Designing a minibinder for a DUF6228 family protein

The target is a DUF6228 family protein from Pseudomonadaceae.

Target sequence: MFAIHSTESGNTLIFDDVQGDYFSVCFSSSAQSVKREVWAYTDAYGLANLFEYLASHELPWQTSEKWESIEGEFMLEATCNYRGIVNFKVSISNLGITEPWKFEGNICTELGQLPALAKSARQFFGVSAG

Starting binder: GEEVKRLIERIRLGDLSVIREVVDYMHAHADMSEELFASIAIGMRMAVKFMRTGDESERQSTIDFLESLLEQAKDKDEFIASLLRGMIELVKQ

Predicted starting complex, target first:
Amino acid sequence: MFAIHSTESGNTLIFDDVQGDYFSVCFSSSAQSVKREVWAYTDAYGLANLFEYLASHELPWQTSEKWESIEGEFMLEATCNYRGIVNFKVSISNLGITEPWKFEGNICTELGQLPALAKSARQFFGVSAG
Amino acid sequence: GEEVKRLIERIRLGDLSVIREVVDYMHAHADMSEELFASIAIGMRMAVKFMRTGDESERQSTIDFLESLLEQAKDKDEFIASLLRGMIELVKQ
């Protein structure tokens, strides 16, 4: 299990159940919980690589860094403000043509927490240090 | 055939879920490399996204990529070749 706990609230984003190119993701807040299976095909290590890249920053950055599943059911986008508050924008959706839905939520952490998150993501997704 | 036409219509409507169905088909039936399977999945995503956004700056690059995939697939699996031809035609419209 790999988990991101907000430093600002009770919000959580939990990654679990890695099996082949699939994993599950669950965003939880005080008001709701949204869970979905995500297909990471073509880029199974993309999230681990994203966290490793984010953790390489010692100072706030100006760009938006993201990972998105090939079918678009999950997207994670990281930004960092001048104070070193990292925001993860989370999108979980069903992009079917009949009755589609989309959830968006946010989880904040601190720049200094990124190395620990990158380590946890690497362990969860099975990426060897290369 | 009729299966390819149904898939093309789903792509026209912006249905990304068609990608997994085609990847499952390729893994089960197609005599092609895993690298080509992944490239076809990426090409399908490009086509579906083009249909969802209408971004004209992406049209030609999407066509060019799909045509390169068709060249690699056309003598290996006729279902995939037909699908690629349909996608190229769709994006050109």

All structures and outcomes here are computational predictions, untested by experiment.

1. The first candidate makes the replacements S17→R/A41→L in the starting binder, our initial reference. S17, in helix 2, grazes target E71, while A41, in helix 3, rests against target Y41. Predicted affinity falls sharply, and no reliable binding pose emerges. Leucine may crowd a space suited to alanine, though either replacement could be responsible.

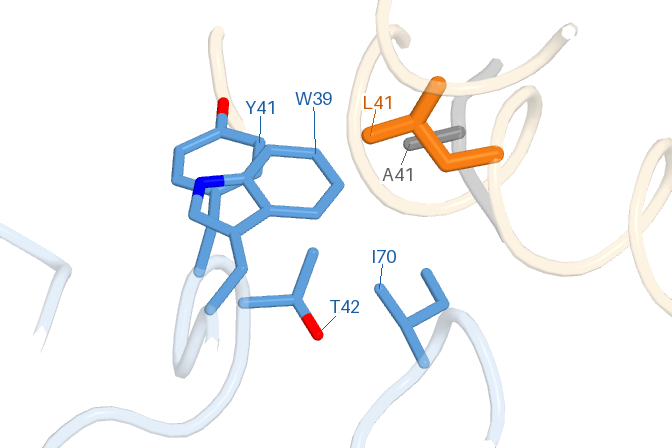
A41→L near target W39, Y41, T42 and I70, with the old side chain gray, the new one orange and target residues blue. In every panel, a dashed line is a polar contact in that particular model; only those that persist from model to model count as bonds in the text.

2. R20→Y replaces a helix 2 arginine that lies against target Y22, W39 and E71, forming a salt bridge and a backbone hydrogen bond with E71. The change is predicted to weaken binding greatly. The binder cannot be placed with confidence, perhaps because tyrosine lacks arginine's charge and flexible reach.

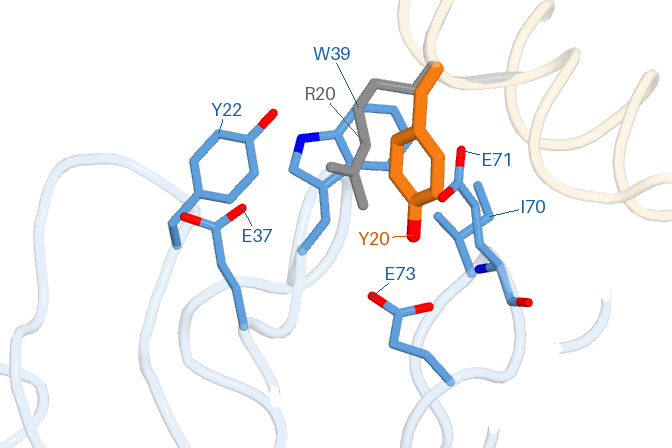
R20→Y overlaid on the reference pose, with target Y22, W39, E71 and E73.

3. R45→K alters a helix 3 residue that forms a salt bridge with target E68, touches target I70 and hydrogen-bonds to its backbone. Predicted affinity is about level, so the reference stays. Lysine gives up only the hydrogen bond, and binder R52 gains one to the backbone of target L95, which may compensate.

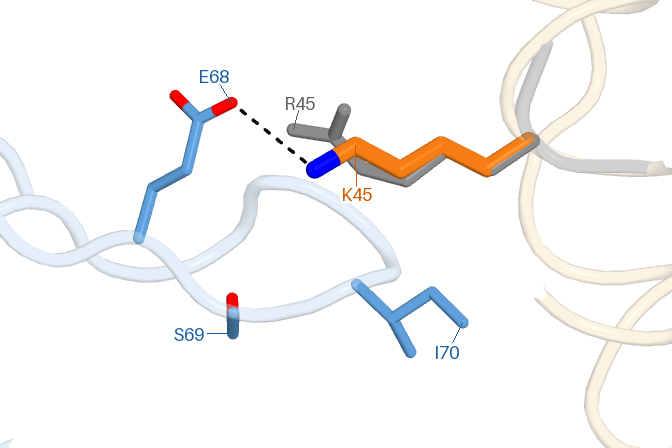
R45→K beside target E68, S69 and I70.

4. L16→P/S17→H changes neighbors in helix 2, where L16 leans on target E71 and S17 only brushes it. The pair is predicted to boost binding and becomes the reference. P16 touches target E71 and L95, H17 hydrogen-bonds to target E71 and N94, and binder R52 bonds to the backbone of target L95. The wider footprint probably helps, but neither replacement can take sole credit.

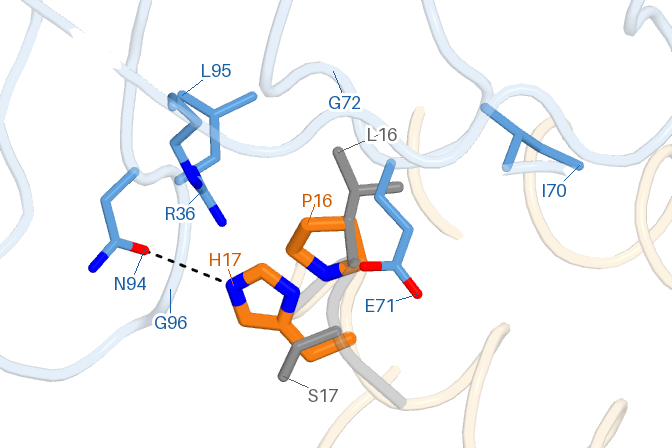
L16→P/S17→H among target E71, N94, L95 and G96.

5. H17→S/F37→R swaps out the histidine bonded to target E71 and N94, along with a helix 3 phenylalanine that skims target Y41. Predicted affinity falls steeply. With no dependable pose, the cost of removing histidine cannot be separated from that of adding a long, charged side chain at 37.

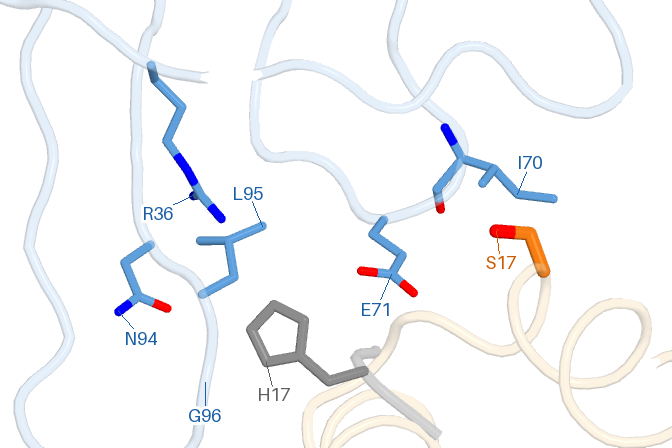
H17→S overlaid on the reference pose, with target E71, N94 and L95.

6. D15→Y/H27→M changes a loop aspartate touching target I97 and a helix 2 histidine touching target Y41. This candidate is predicted to diminish binding. M27 still meets Y41, but Y15 finds no lasting contact. Binder L13 also leaves target I97, and binder H17 trades its hydrogen bonds for contact with target G96. The losses cluster near position 15, suggesting, without proving, that the tyrosine is responsible.

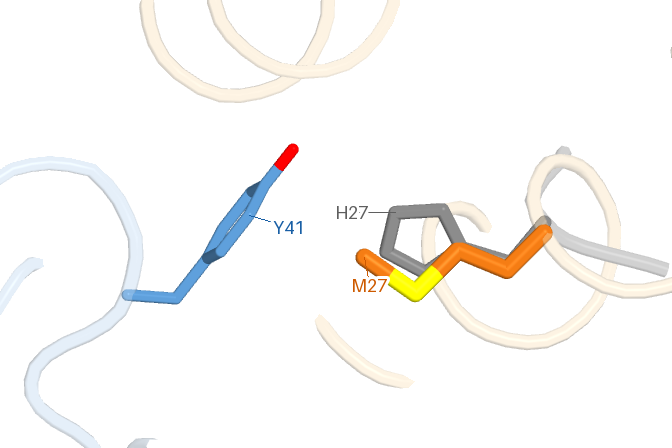
H27→M next to target Y41.

7. P16→K puts lysine where proline sits against target E71 and L95. Predicted affinity drops a long way. K16 retains only E71, binder L13 and D15 lose target I97, and binder H17 loses its bond to target N94, although new polar contacts form with target G96 and E73. A charged side chain may be a poor partner for the nonpolar L95, loosening the hold on that whole loop.

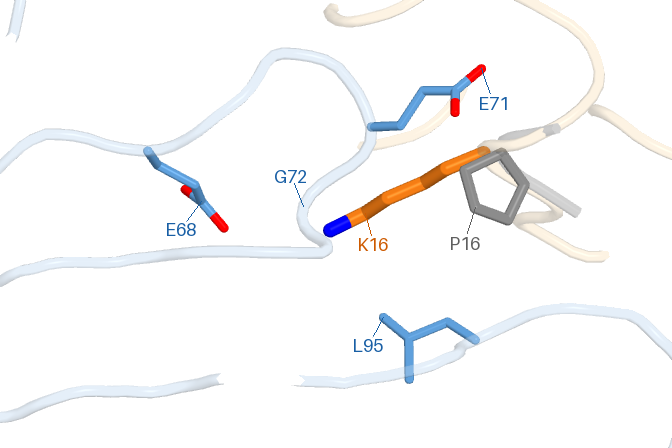
P16→K with target E68, E71, G72 and L95.

8. P16→Y/H17→S replaces that same proline and the histidine bonded to target E71 and N94. Predicted binding is essentially unchanged, and the reference stands. Y16 contacts both target E71 and L95, while S17 hardly reaches E71. The histidine's bonds thus seem dispensable, at least when tyrosine supplies a broad surface against L95.

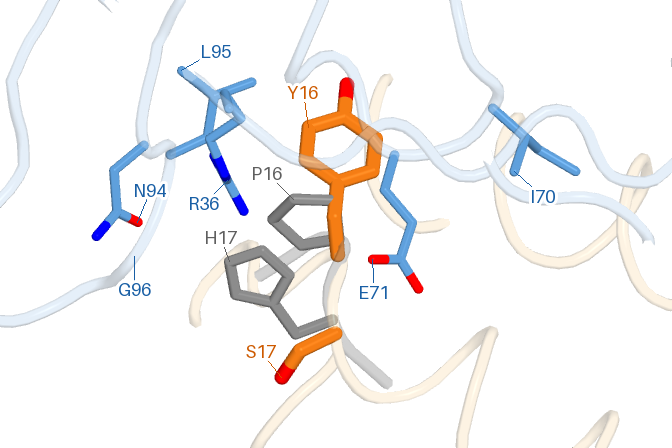
P16→Y/H17→S near target E71, N94 and L95.

9. R20→M returns to the arginine that lies on target W39 and pairs with target E71. It is predicted to weaken binding severely. Methionine preserves the packing and backbone hydrogen bond but cannot form the salt bridge, and the binder's contacts with target L95 and I97 disappear too. Together with the tyrosine result, this suggests that position 20 needs a positive charge.

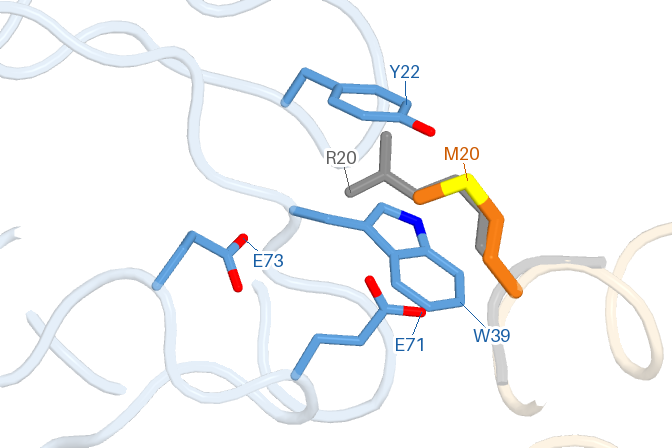
R20→M among target Y22, W39, E71 and E73.

10. I19→Y/A38→R enlarges two residues. I19, in helix 2, nestles against target W39 and I70; A38, in helix 3, touches target T42 and makes a backbone hydrogen bond to target Y41. Predicted affinity falls far below the reference. Y19 exchanges W39 for target E71, R38 touches Y41 without the bond, and binder H17 and R20 lose hydrogen bonds. Extra bulk at either site may pry the surfaces apart.

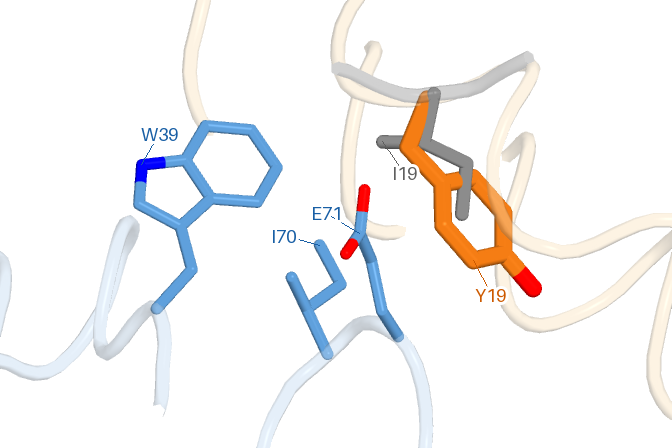
I19→Y with target W39, I70 and E71.

11. R20→K/V23→A changes the arginine paired with target E71 and a helix 2 valine touching target W39 and Y41. Predicted affinity holds roughly steady, leaving the reference in place. K20 lacks the salt bridge but keeps the backbone bond and adds a hydrogen bond to target Y22. A23 touches only W39, while binder H27 gains a hydrogen bond to Y41. Positive charge at 20 may matter more than one particular salt bridge.

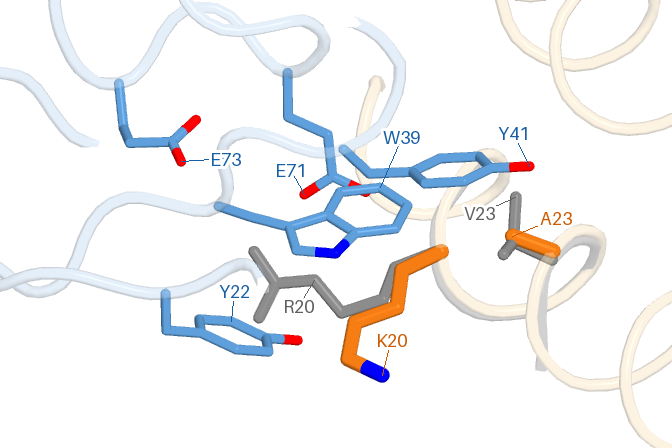
R20→K/V23→A beside target Y22, W39, Y41 and E71.

12. P16→W/I19→R replaces the proline against target E71 and L95 and the isoleucine against target W39 and I70. The pair is predicted to diminish binding drastically, and yields no trustworthy pose. Burying arginine in a hydrophobic patch is a plausible cause, though tryptophan's size could contribute.

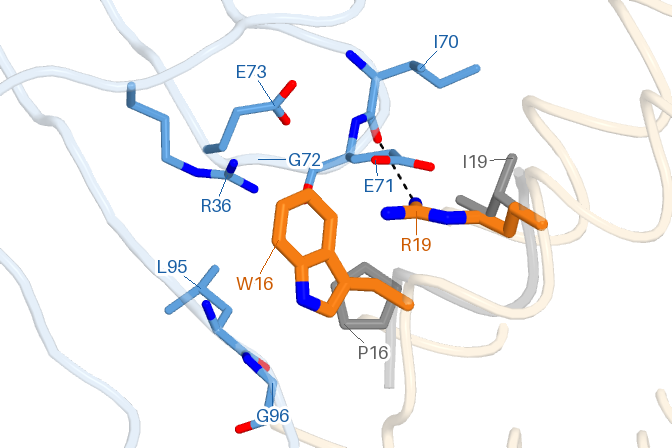
P16→W/I19→R with target I70, E71, E73 and L95.

13. R45→Q removes the charge from a residue that pairs with target E68 and rests on target I70. Predicted affinity rises, making this the new reference. Glutamine keeps the I70 contact, and binder K49 takes over the salt bridge, although binder H17 loses its hydrogen bonds. Since lysine at 45 brings no gain, a neutral residue may help by leaving E68 to a better-placed partner.

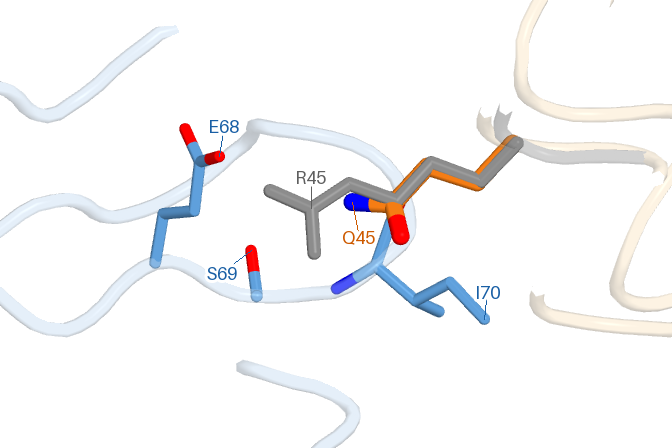
R45→Q beside target E68, S69 and I70.

14. D24→F/F37→K alters two peripheral positions: D24, in helix 2, has no stable target contact, and F37 just brushes target Y41. The combination is predicted to strengthen binding and is carried forward as the reference. F24 and K37 only graze target Y22 and Y41, respectively, and binder E34 loses its hold on Y41. These contacts do not explain the gain.

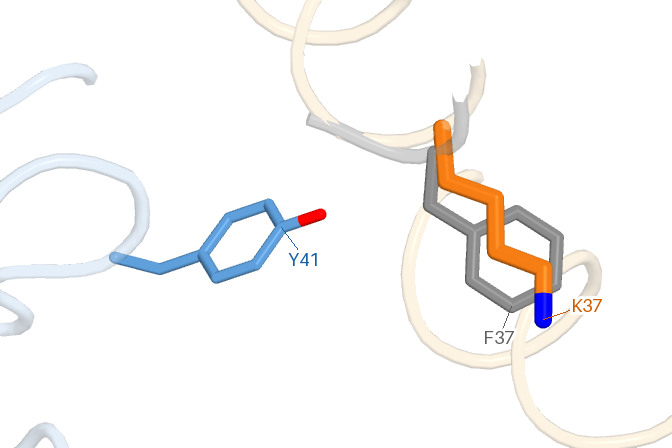
F37→K next to target Y41.

15. I19→V trims an isoleucine that now touches target W39, I70 and E71. Predicted affinity falls. Valine reaches only W39, and although binder H17 regains a bond to E71, binder K49 loses its salt bridge and binder R52 its packing against target L95. Isoleucine's extra carbon probably helps span the patch.

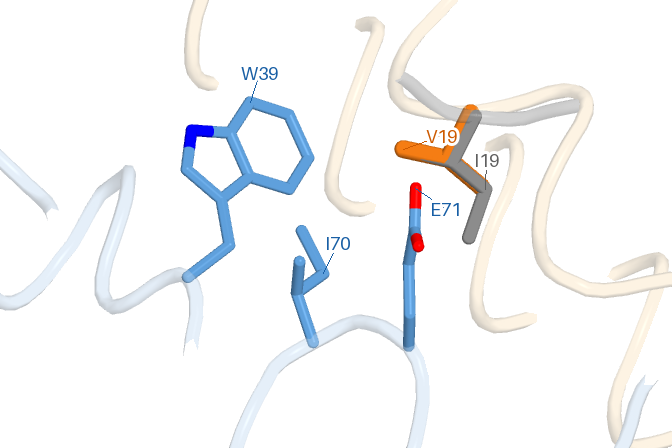
I19→V with target W39, I70 and E71.

16. A38→G removes the methyl group from an alanine that touches target T42 and forms a backbone hydrogen bond with target Y41. Predicted binding scarcely moves, so the reference keeps alanine. Glycine preserves the bond and gives up T42, suggesting that the methyl contact contributes little.

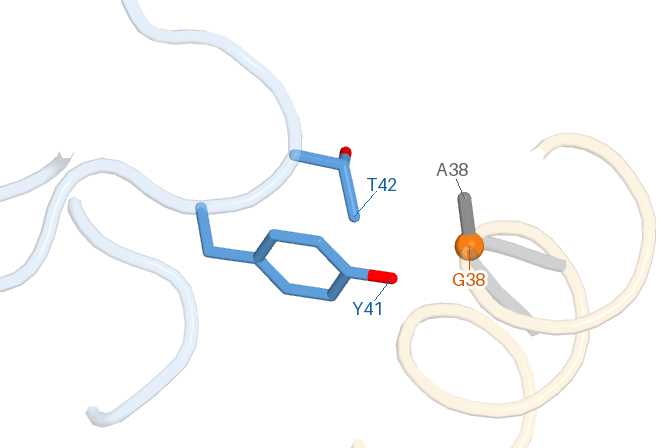
A38→G beside target Y41 and T42.

The best design overall is candidate 14, which carries L16→P/S17→H/D24→F/F37→K/R45→Q. Its interface is modelled with confidence, and its predicted binding is far stronger than that of the starting binder.

Final sequence: GEEVKRLIERIRLGDPHVIREVVFYMHAHADMSEELKASIAIGMQMAVKFMRTGDESERQSTIDFLESLLEQAKDKDEFIASLLRGMIELVKQ

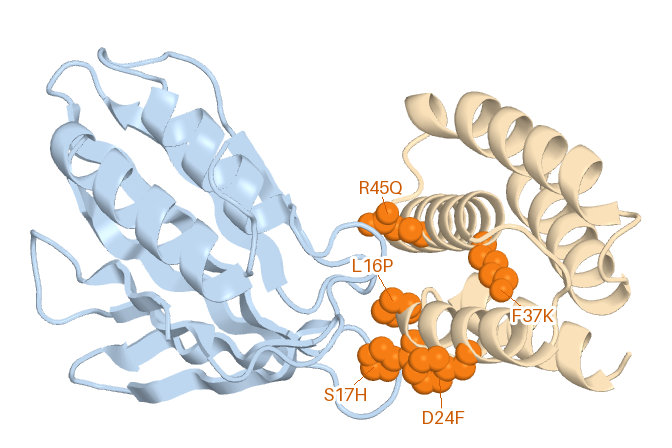
The final complex, with the target pale blue, the binder pale orange and side chains that differ from the start as orange spheres.

The predictions favor a binder whose helix 2 covers target W39, I70 and E71. Binder position 19 does best with isoleucine, which spans the hydrophobic patch that valine only partly covers. Position 20 appears to need positive charge: arginine serves, as does lysine alongside A23, whereas tyrosine and methionine are costly. Position 16 favors an uncharged residue that reaches target L95, such as proline with H17 or tyrosine with S17. Nearby, binder L13 and D15 hold target I97, a contact that erodes in several candidates with lower predicted affinity.

On helix 3, the predictions favor small residues at 38 and 41 facing target Y41, and a neutral glutamine at 45 against target I70, with binder K49 pairing with target E68 and binder R52 reaching target L95. Binder F24 and K37 are favored together, for unclear reasons. Avoid lysine at 16 and loss of charge at 20, and be wary of bulky replacements at 19, 38 and 41, though the evidence against those comes only from paired changes.